# Mutations in a minibinder against a Streptomyces DUF3558 protein

This site on a DUF3558 domain-containing protein from an unclassified Streptomyces mixes exposed hydrophobic side chains with charges of both signs. A binder must cover the former without burying the latter unpaired. The structures and binding outcomes described here are all computational predictions, not measurements.

Target: MAVGLGMAILALTSCGDDGGRGYAVPDRLCGIEIDADALAPLLPDGKEITERKFDVGSERLSCTLSVDSDFSLSVKGDLLAADADPFKSADWSMRLGGDSRPSPSALESGALIRDSLAVAVKPCRYEDSARRYAVLVELVGSNQSPEDSAERGLALSKFADDFVPAAVQAQGCA

Starting binder: NEKKKLEAAYWVLQDLLETARKKGLKESEEFYDELFDENGKPKLTLKELRRVFRRVRRRFRRYGRRIRYYLRKVRRLLK

Computed backbone of the complex, before any changes:
Amino acid sequence: MAVGLGMAILALTSCGDDGGRGYAVPDRLCGIEIDADALAPLLPDGKEITERKFDVGSERLSCTLSVDSDFSLSVKGDLLAADADPFKSADWSMRLGGDSRPSPSALESGALIRDSLAVAVKPCRYEDSARRYAVLVELVGSNQSPEDSAERGLALSKFADDFVPAAVQAQGCA
Amino acid sequence: NEKKKLEAAYWVLQDLLETARKKGLKESEEFYDELFDENGKPKLTLKELRRVFRRVRRRFRRYGRRIRYYLRKVRRLLK
């Protein structure tokens, strides 16, 4: 096929932490280039991975990854007013229910992170207006990876540290 | 306006279905397929969405406070 030129095959090679994974770990999510090595620890073993990018309007981002038809990871972005505080919104408060220790990198914008949930809120100059962009990364599967809670939180933090800036850039934040 | 209401309803429904999936309710994937095409585009008119939503509500209403919160919010958006 034209897009996957033979010279690009090596870039698609994915070495999961566990050689039992029957799918390639993606290097793109929501049309955003991502660090596949950072994503890999968050994904369960399985045979097939499927991404769905949902059309939820130009100021929102929503994608899921599913392994063997089981939701595994969800990313969301929501472009907000300059003075918005998602932690005070009922919708976001419900998403953020429960209490987890945030990672240091996720705190750059006052985000909260649990073992299965990372949130960041970043300034976003969008179409010459000062706005804020909230990004959420959540492990949504019934079989969470890694199994160890502390290890999982660190892996999620590492992925979010790379994904959040990329999502901000992809939204068109200047 | 109706377009923004529809977008908001889809947005909340995703949270609902993800929450249901985390609780082991695999039917959430079937509802995703009714709501979105293969490329993630919304498939339903407002009238059709109201019909599917009644089935979603019937299936999931007893599975916790987060799901009931989302159900109420979608119901308001679809009025």
């Amino acid at each position: 096929m034209a897009v996957g030129l033979g010279m690009a095959i090596l870039a698609l090679t994915s070495c999961g932490d566990d050689g039992g994974r029957g799918y390639a770990v993606p290097d793109r999510l929501c049309g955003i280039e991502i660090d596949a090595d950072a994503l890999a620890p968050l994904l369960p073993d399985g045979k097939e991975i499927t991404e769905r990018k949902f059309d939820v309007g130009s100021e929102r981002l929503s994608c899921t990854l599913s392994v063997d038809s089981d939701f595994s990871l969800s990313v969301k972005g929501d472009l907000l007013a300059a003075d918005a505080d998602p932690f005070k919104s009922a919708d976001w408060s419900m998403r953020l229910g429960g209490d987890s220790r945030p990672s240091p990198s996720a705190l750059e914008s006052g985000a909260l992170i649990r073992d299965s949930l990372a949130v960041a809120v970043k300034p976003c100059r969008y179409e010459d207006s000062a706005r804020r962009y909230a990004v959420l990364v959540e492990l949504v599967g019934s079989n969470q990876s890694p199994e160890d809670s502390a290890e999982r939180g660190l892996a999620l933090s590492k992925f979010a540290d790379d994904f959040v800036p990329a999502a901000v850039q992809a939204q068109g934040c200047a | 306006n109706e377009k923004k209401k529809l977008e908001a309803a889809y947005w909340v429904l995703q949270d609902l279905l993800e929450t249901a999936r985390k609780k082991g309710l695999k039917e959430s994937e079937e509802f995703y397929d009714e709501l979105f095409d293969e490329n993630g585009k919304p498939k339903l008119t407002l009238k059709e969405l109201r019909r599917v939503f009644r089935r979603v509500r019937r299936r999931f209403r007893r599975y916790g406070r987060r799901i009931r919160y989302y159900l109420r919010k979608v119901r308001r958006l679809l009025k």

The 79-residue binder lays helices 1 and 2 and a loop against the target's strands, while helix 4 meets a target helix. Each trial is compared with the template, the best design so far.

## Trial 1: P42V

P42V is predicted to be tolerated. Proline and valine in this binder loop both only graze target Asp55, and the template is unchanged.

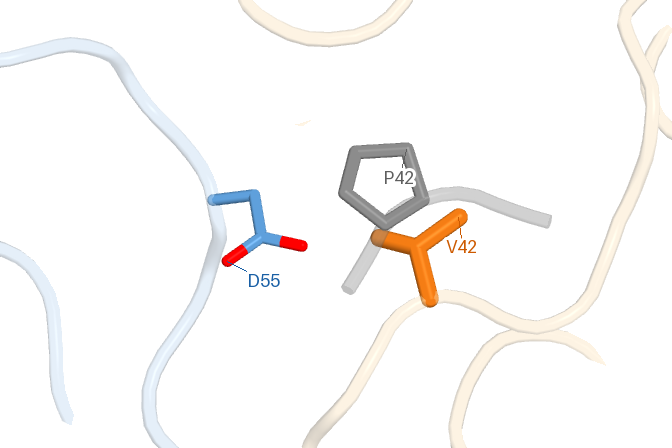
P42V beside target Asp55, with the old side chain gray, the new one orange and target residues blue. Each close-up shows one of several predicted models, with close polar atoms joined by dashes; the description keeps to bonds found in a majority of the models.

## Trial 2: W11D

W11D is predicted to be severely damaging and is rejected. In helix 1, Trp11 lies against target Val56, Arg60, Lys76, Asp78 and Arg95. With aspartate, no reliable complex is modelled, plausibly because a small carboxylate cannot replace the broad indole surface.

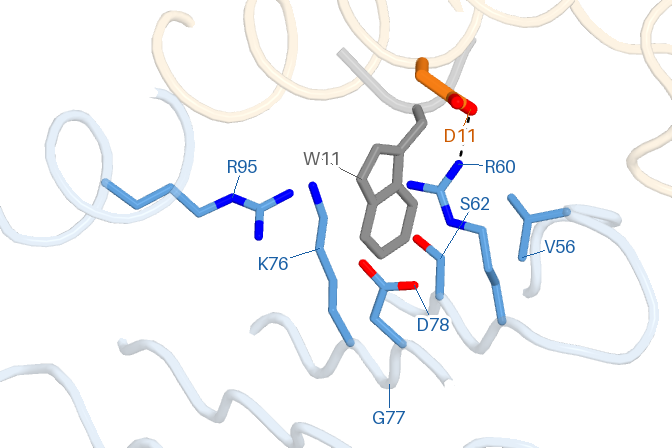
W11D with target Val56, Arg60, Lys76, Asp78 and Arg95.

## Trial 3: E18H

E18H leaves predicted binding about level and is not kept. Glu18, in helix 1, hydrogen-bonds to target Ser74 and pairs with Lys76, but sits near the like-charged Glu138. Histidine instead bonds to Thr64 and contacts Phe71 and Val140, apparently an even exchange.

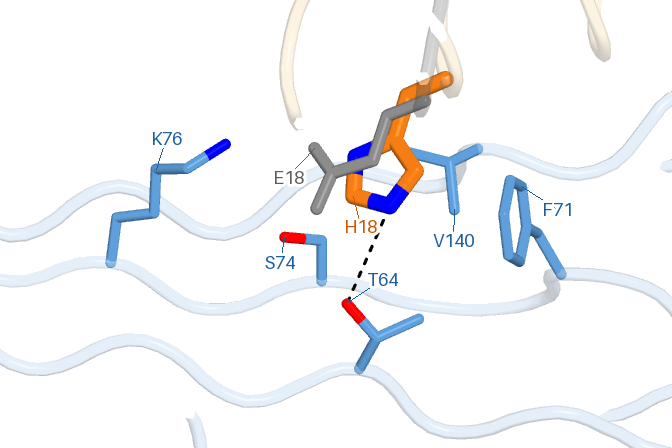
E18H with target Thr64, Phe71, Ser74, Lys76 and Val140.

## Trial 4: E18D

The E18D variant is predicted to bind far better and becomes the template. Aspartate keeps the bonds to target Ser74 and Lys76, stays near Glu138 and adds contact with Val140. A shorter side chain may hold the charge more firmly, but these contacts hardly explain so large a gain.

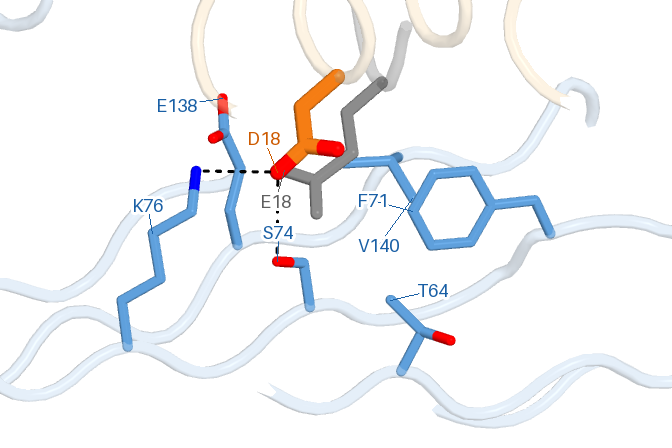
E18D with target Ser74, Lys76, Glu138 and Val140.

## Trial 5: R21Q

The predicted effect of R21Q is neutral, so the template stands. Arg21, in helix 1, forms a salt bridge with target Asp70, bonds to Ser142 and contacts Phe71. Glutamine hydrogen-bonds to Asp70 and touches Phe71 and Val140, suggesting that the charge is dispensable.

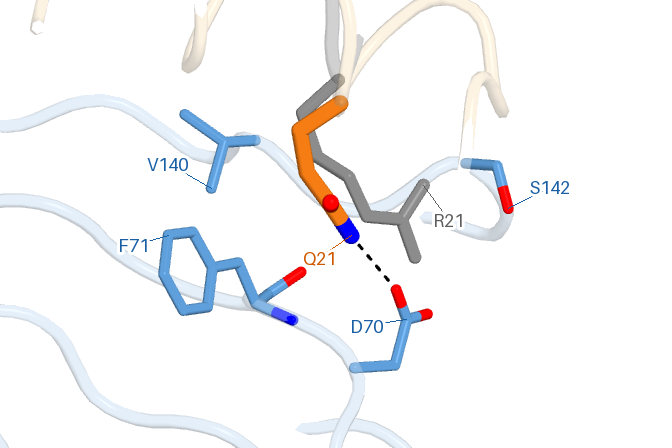
R21Q with target Asp70, Phe71, Val140 and Ser142.

## Trial 6: W11E+K41R

With W11E+K41R, the design is predicted to bind worse and is dropped. Glu11 forms salt bridges with target Arg60 and Lys76, but the binder shifts and its Asp18 loses Ser74 and Lys76. In the loop, Arg41 gives up lysine's faint contact with target Asp55. Losing the indole is the likelier cause, though it is not isolated here.

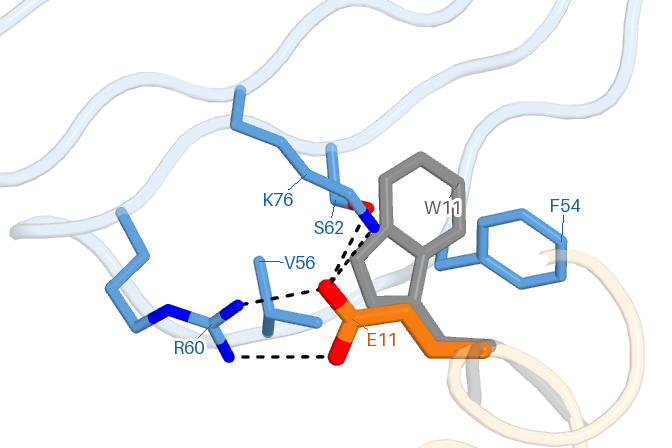
W11E near target Phe54, Arg60, Ser62 and Lys76, with the old binder superposed on the new pose.

## Trial 7: D15E+Y32D

D15E+Y32D is predicted to be tolerated, without displacing the template. In helix 1, Glu15 preserves aspartate's salt bridges with target Lys76 and Arg95. In helix 2, Asp32 keeps tyrosine's contact with target Phe54, loses Phe71 and gains a backbone hydrogen bond with Arg52. These changes may offset one another.

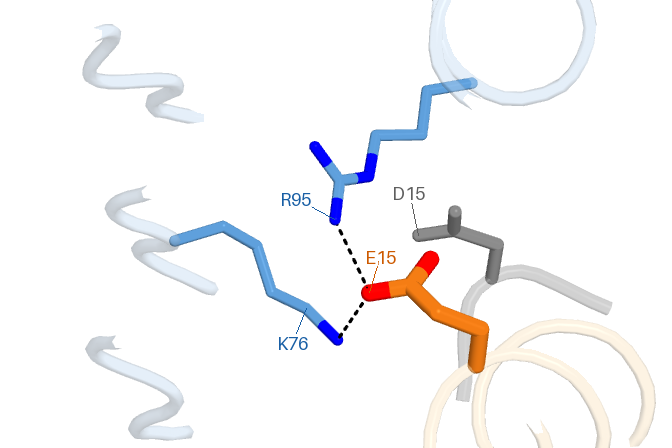
D15E with target Lys76 and Arg95.

## Trial 8: E29H+G40L

E29H+G40L has a strongly negative predicted effect and is discarded. In helix 2, His29 loses glutamate's contact and hydrogen bond with target Phe71. Leu40 retains glycine's backbone bond to target Asp55 and adds contact with Arg52, Lys53 and Phe54, yet the binder's Arg21 loses its salt bridge to Asp70. Either the lost Phe71 contact or strain in the loop could be responsible.

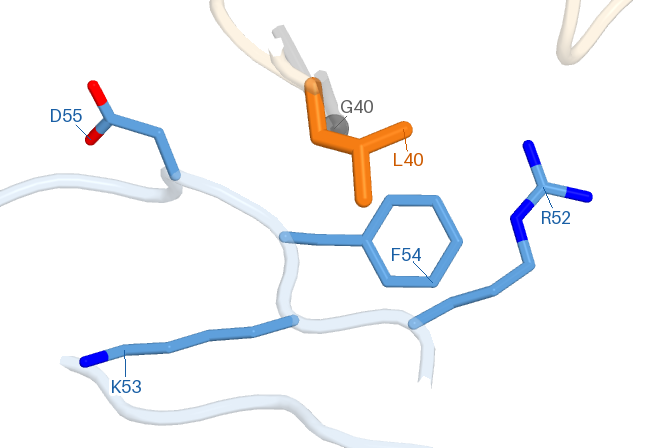
G40L with target Arg52, Lys53, Phe54 and Asp55.

## Trial 9: E29N

E29N makes little predicted difference and is not adopted. Asparagine still touches target Phe71 but loses the bond to its backbone. Removing the negative charge near target Asp70 may compensate.

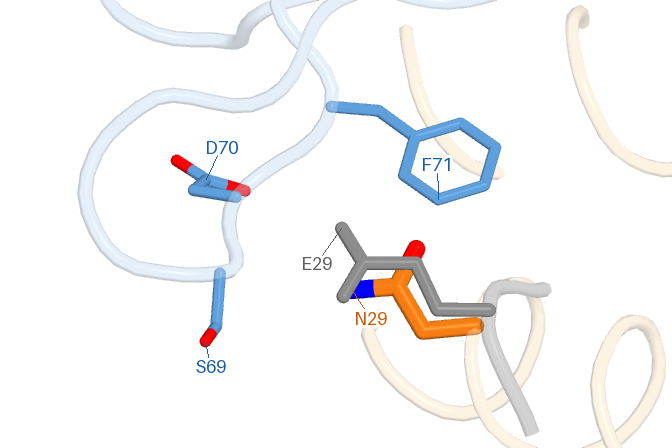
E29N with target Ser69, Asp70 and Phe71.

## Trial 10: Y70W

Y70W is predicted to be tolerated, and the template stays. In helix 4, Tyr70 only brushes target Asp91 and Arg95, whereas tryptophan rests against both and Met94. The extra contact brings no evident benefit.

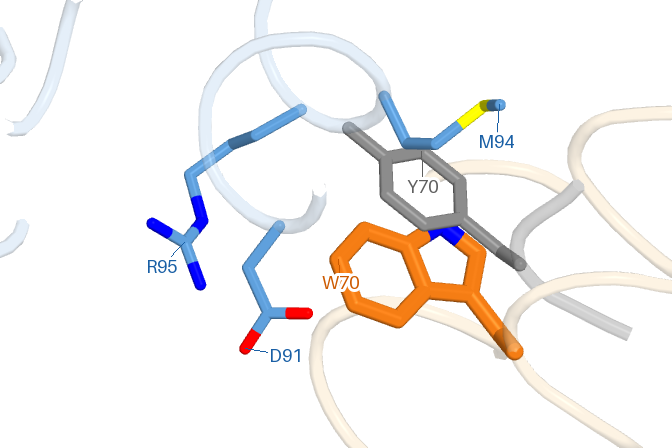
Y70W with target Asp91, Met94 and Arg95.

## Trial 11: Q14H+P42K

Q14H+P42K is predicted to be damaging and is set aside. In helix 1, His14 keeps glutamine's bond to target Ser62 and adds contact with Phe54 and Val56, while Lys42 gains a salt bridge to Asp55. However, binder Asp18 loses Ser74 and Arg21 loses its pairing with Asp70, which may outweigh the local gains.

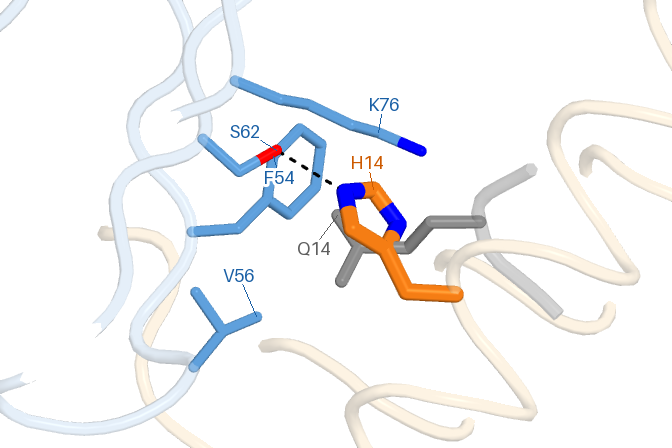
Q14H with target Phe54, Val56, Ser62 and Lys76.

## Trial 12: T19V+R21K

T19V+R21K is predicted to be advantageous and enters the template. Lys21 retains arginine's contacts with target Asp70, Phe71 and Ser142, and adds bonds to the backbones of Phe71 and Val140, whose carbonyls suit an ammonium group. Val19 skims target Arg95, where threonine had no stable contact. Binder Asp18 loses its salt bridge to Lys76. Lysine's new bonds may explain the gain, but neither mutation is tested alone.

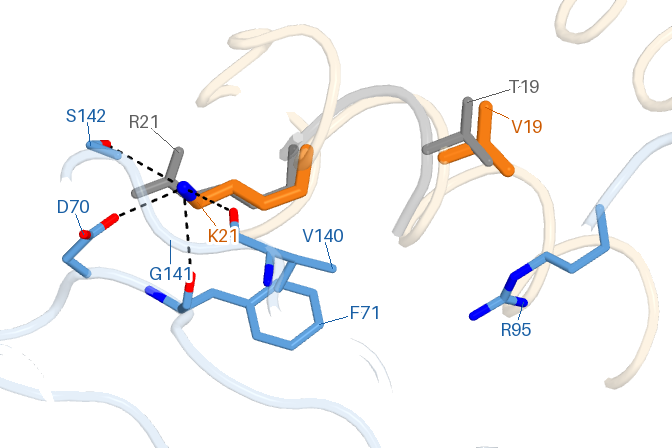
T19V+R21K with target Asp70, Phe71, Arg95, Val140 and Ser142.

## Trial 13: D18S+Y69F

The D18S+Y69F variant is predicted to bind much worse and is rejected. In this template, Asp18 bonds to target Ser74 and pairs with Arg95, and serine does neither. In helix 4, Phe69 still contacts target Asp91 and Met94 but lacks the hydroxyl, and tyrosine's hydrogen bonds to Asp91 disappear. Either polar loss could matter.

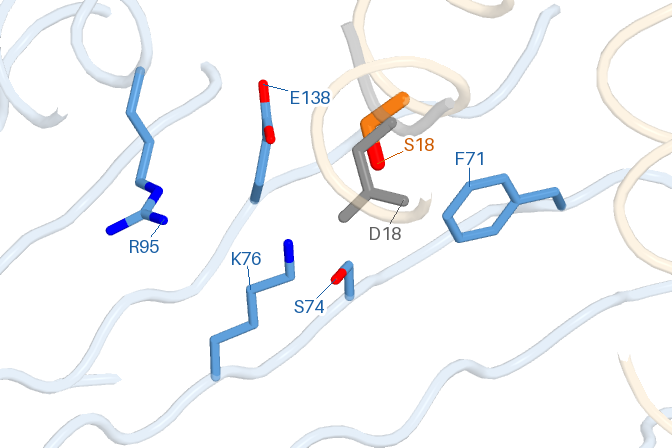
D18S with target Phe71, Ser74, Lys76, Arg95 and Glu138.

## Trial 14: V12I+D15F

The predicted effect of V12I+D15F is positive, and both mutations are carried forward. Ile12 reaches target Asp91, where valine had no lasting contact. Phe15 trades aspartate's salt bridges for packing against target Lys76, Trp92 and Arg95, while binder Asp18 regains Lys76. An aromatic ring can suit such long cationic side chains, although the pair shares the credit.

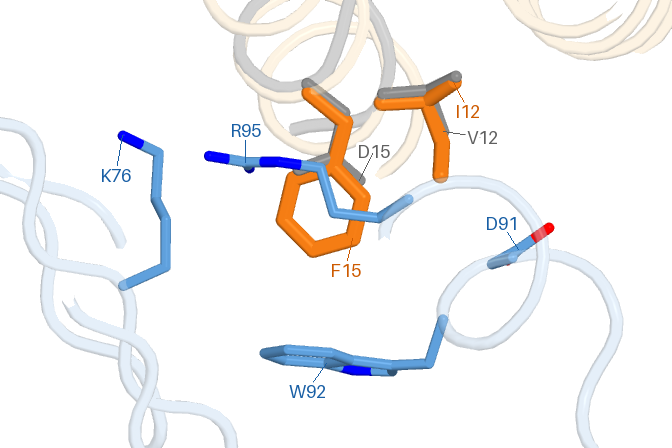
V12I+D15F with target Lys76, Asp91, Trp92 and Arg95.

## Trial 15: P42S

P42S is predicted to be neutral and is not retained. Serine loses proline's marginal contact with target Asp55, again suggesting that this position contributes little.

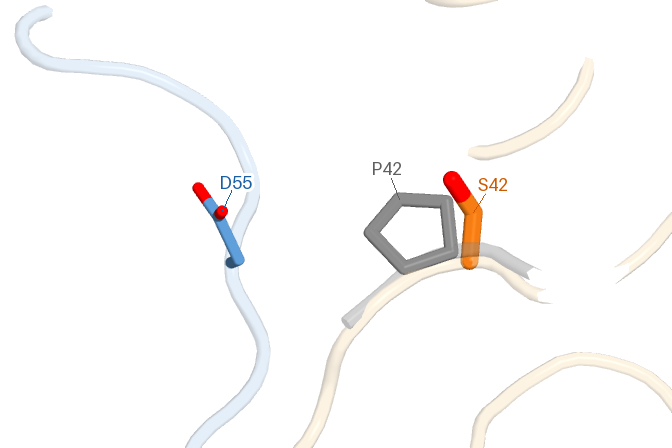
P42S beside target Asp55.

## Trial 16: F15D+D18E

F15D+D18E, which restores the starting residues at these positions, is predicted to be highly damaging and is dropped. Asp15 recovers salt bridges with target Lys76 and Arg95 but loses Trp92. Glu18 keeps Ser74 and Arg95, loses Lys76 and lies near Glu138. Binder Lys21 also loses its bonds to the target backbone. The outcome agrees with trials 4 and 14.

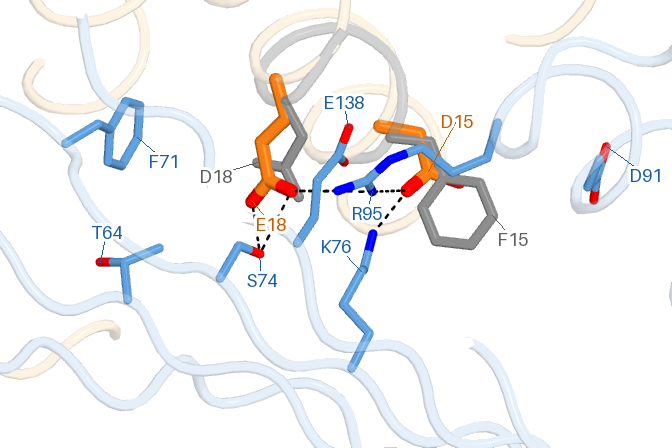
F15D+D18E with target Ser74, Lys76, Arg95 and Glu138.

## Trial 17: F15I+F36W

With F15I+F36W, the design is predicted to bind far worse, so the template remains. Ile15 touches target Arg95 but loses Lys76 and Trp92, and binder Ile12 parts from Asp91. In the loop, Trp36 keeps phenylalanine's contact with target Phe54 and adds a backbone bond with Arg52. A branched side chain may fit poorly at position 15, though the bulkier Trp36 could also contribute.

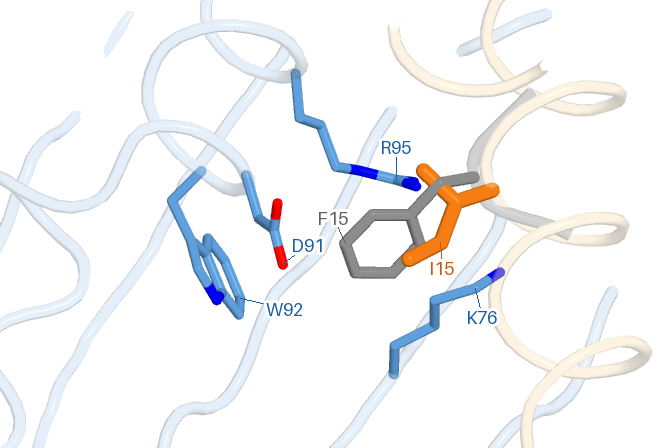
F15I with target Lys76, Asp91, Trp92 and Arg95.

## The final design

The best design comes from trial 14 and carries V12I+D15F+E18D+T19V+R21K. It is predicted to bind far better than the start, with a confidently modelled interface.

Final binder: NEKKKLEAAYWILQFLLDVAKKKGLKESEEFYDELFDENGKPKLTLKELRRVFRRVRRRFRRYGRRIRYYLRKVRRLLK

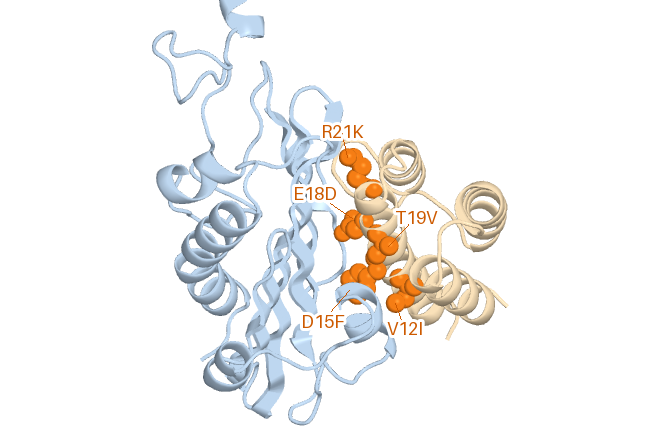
The final complex, with the target pale blue, the binder pale orange and side chains that differ from the start as orange spheres.

## What the target wants from a binder

The predictions favor an interface centered on helix 1. Position 11 suits a large aromatic residue against target Val56, Arg60 and Lys76. Position 18 suits a short carboxylate that meets Ser74, Lys76 and Arg95, the clearest single gain. With support only from paired mutations, they also favor Phe15 against target Trp92 and Arg95, alongside Ile12, and Lys21 between target Asp70 and the nearby backbone, alongside Val19.

Around this core, binder Tyr32 and Phe36 cover target Phe54, and Tyr69 bonds to Asp91. Positions 42 and 70 appear more permissive.

The predictions argue against acidic residues at position 11 and against lengthening Asp18. They also disfavor the combinations D18S+Y69F, F15I+F36W, E29H+G40L and Q14H+P42K. A new salt bridge or extra packing is a poor guide to predicted binding when contacts elsewhere along helix 1 are lost.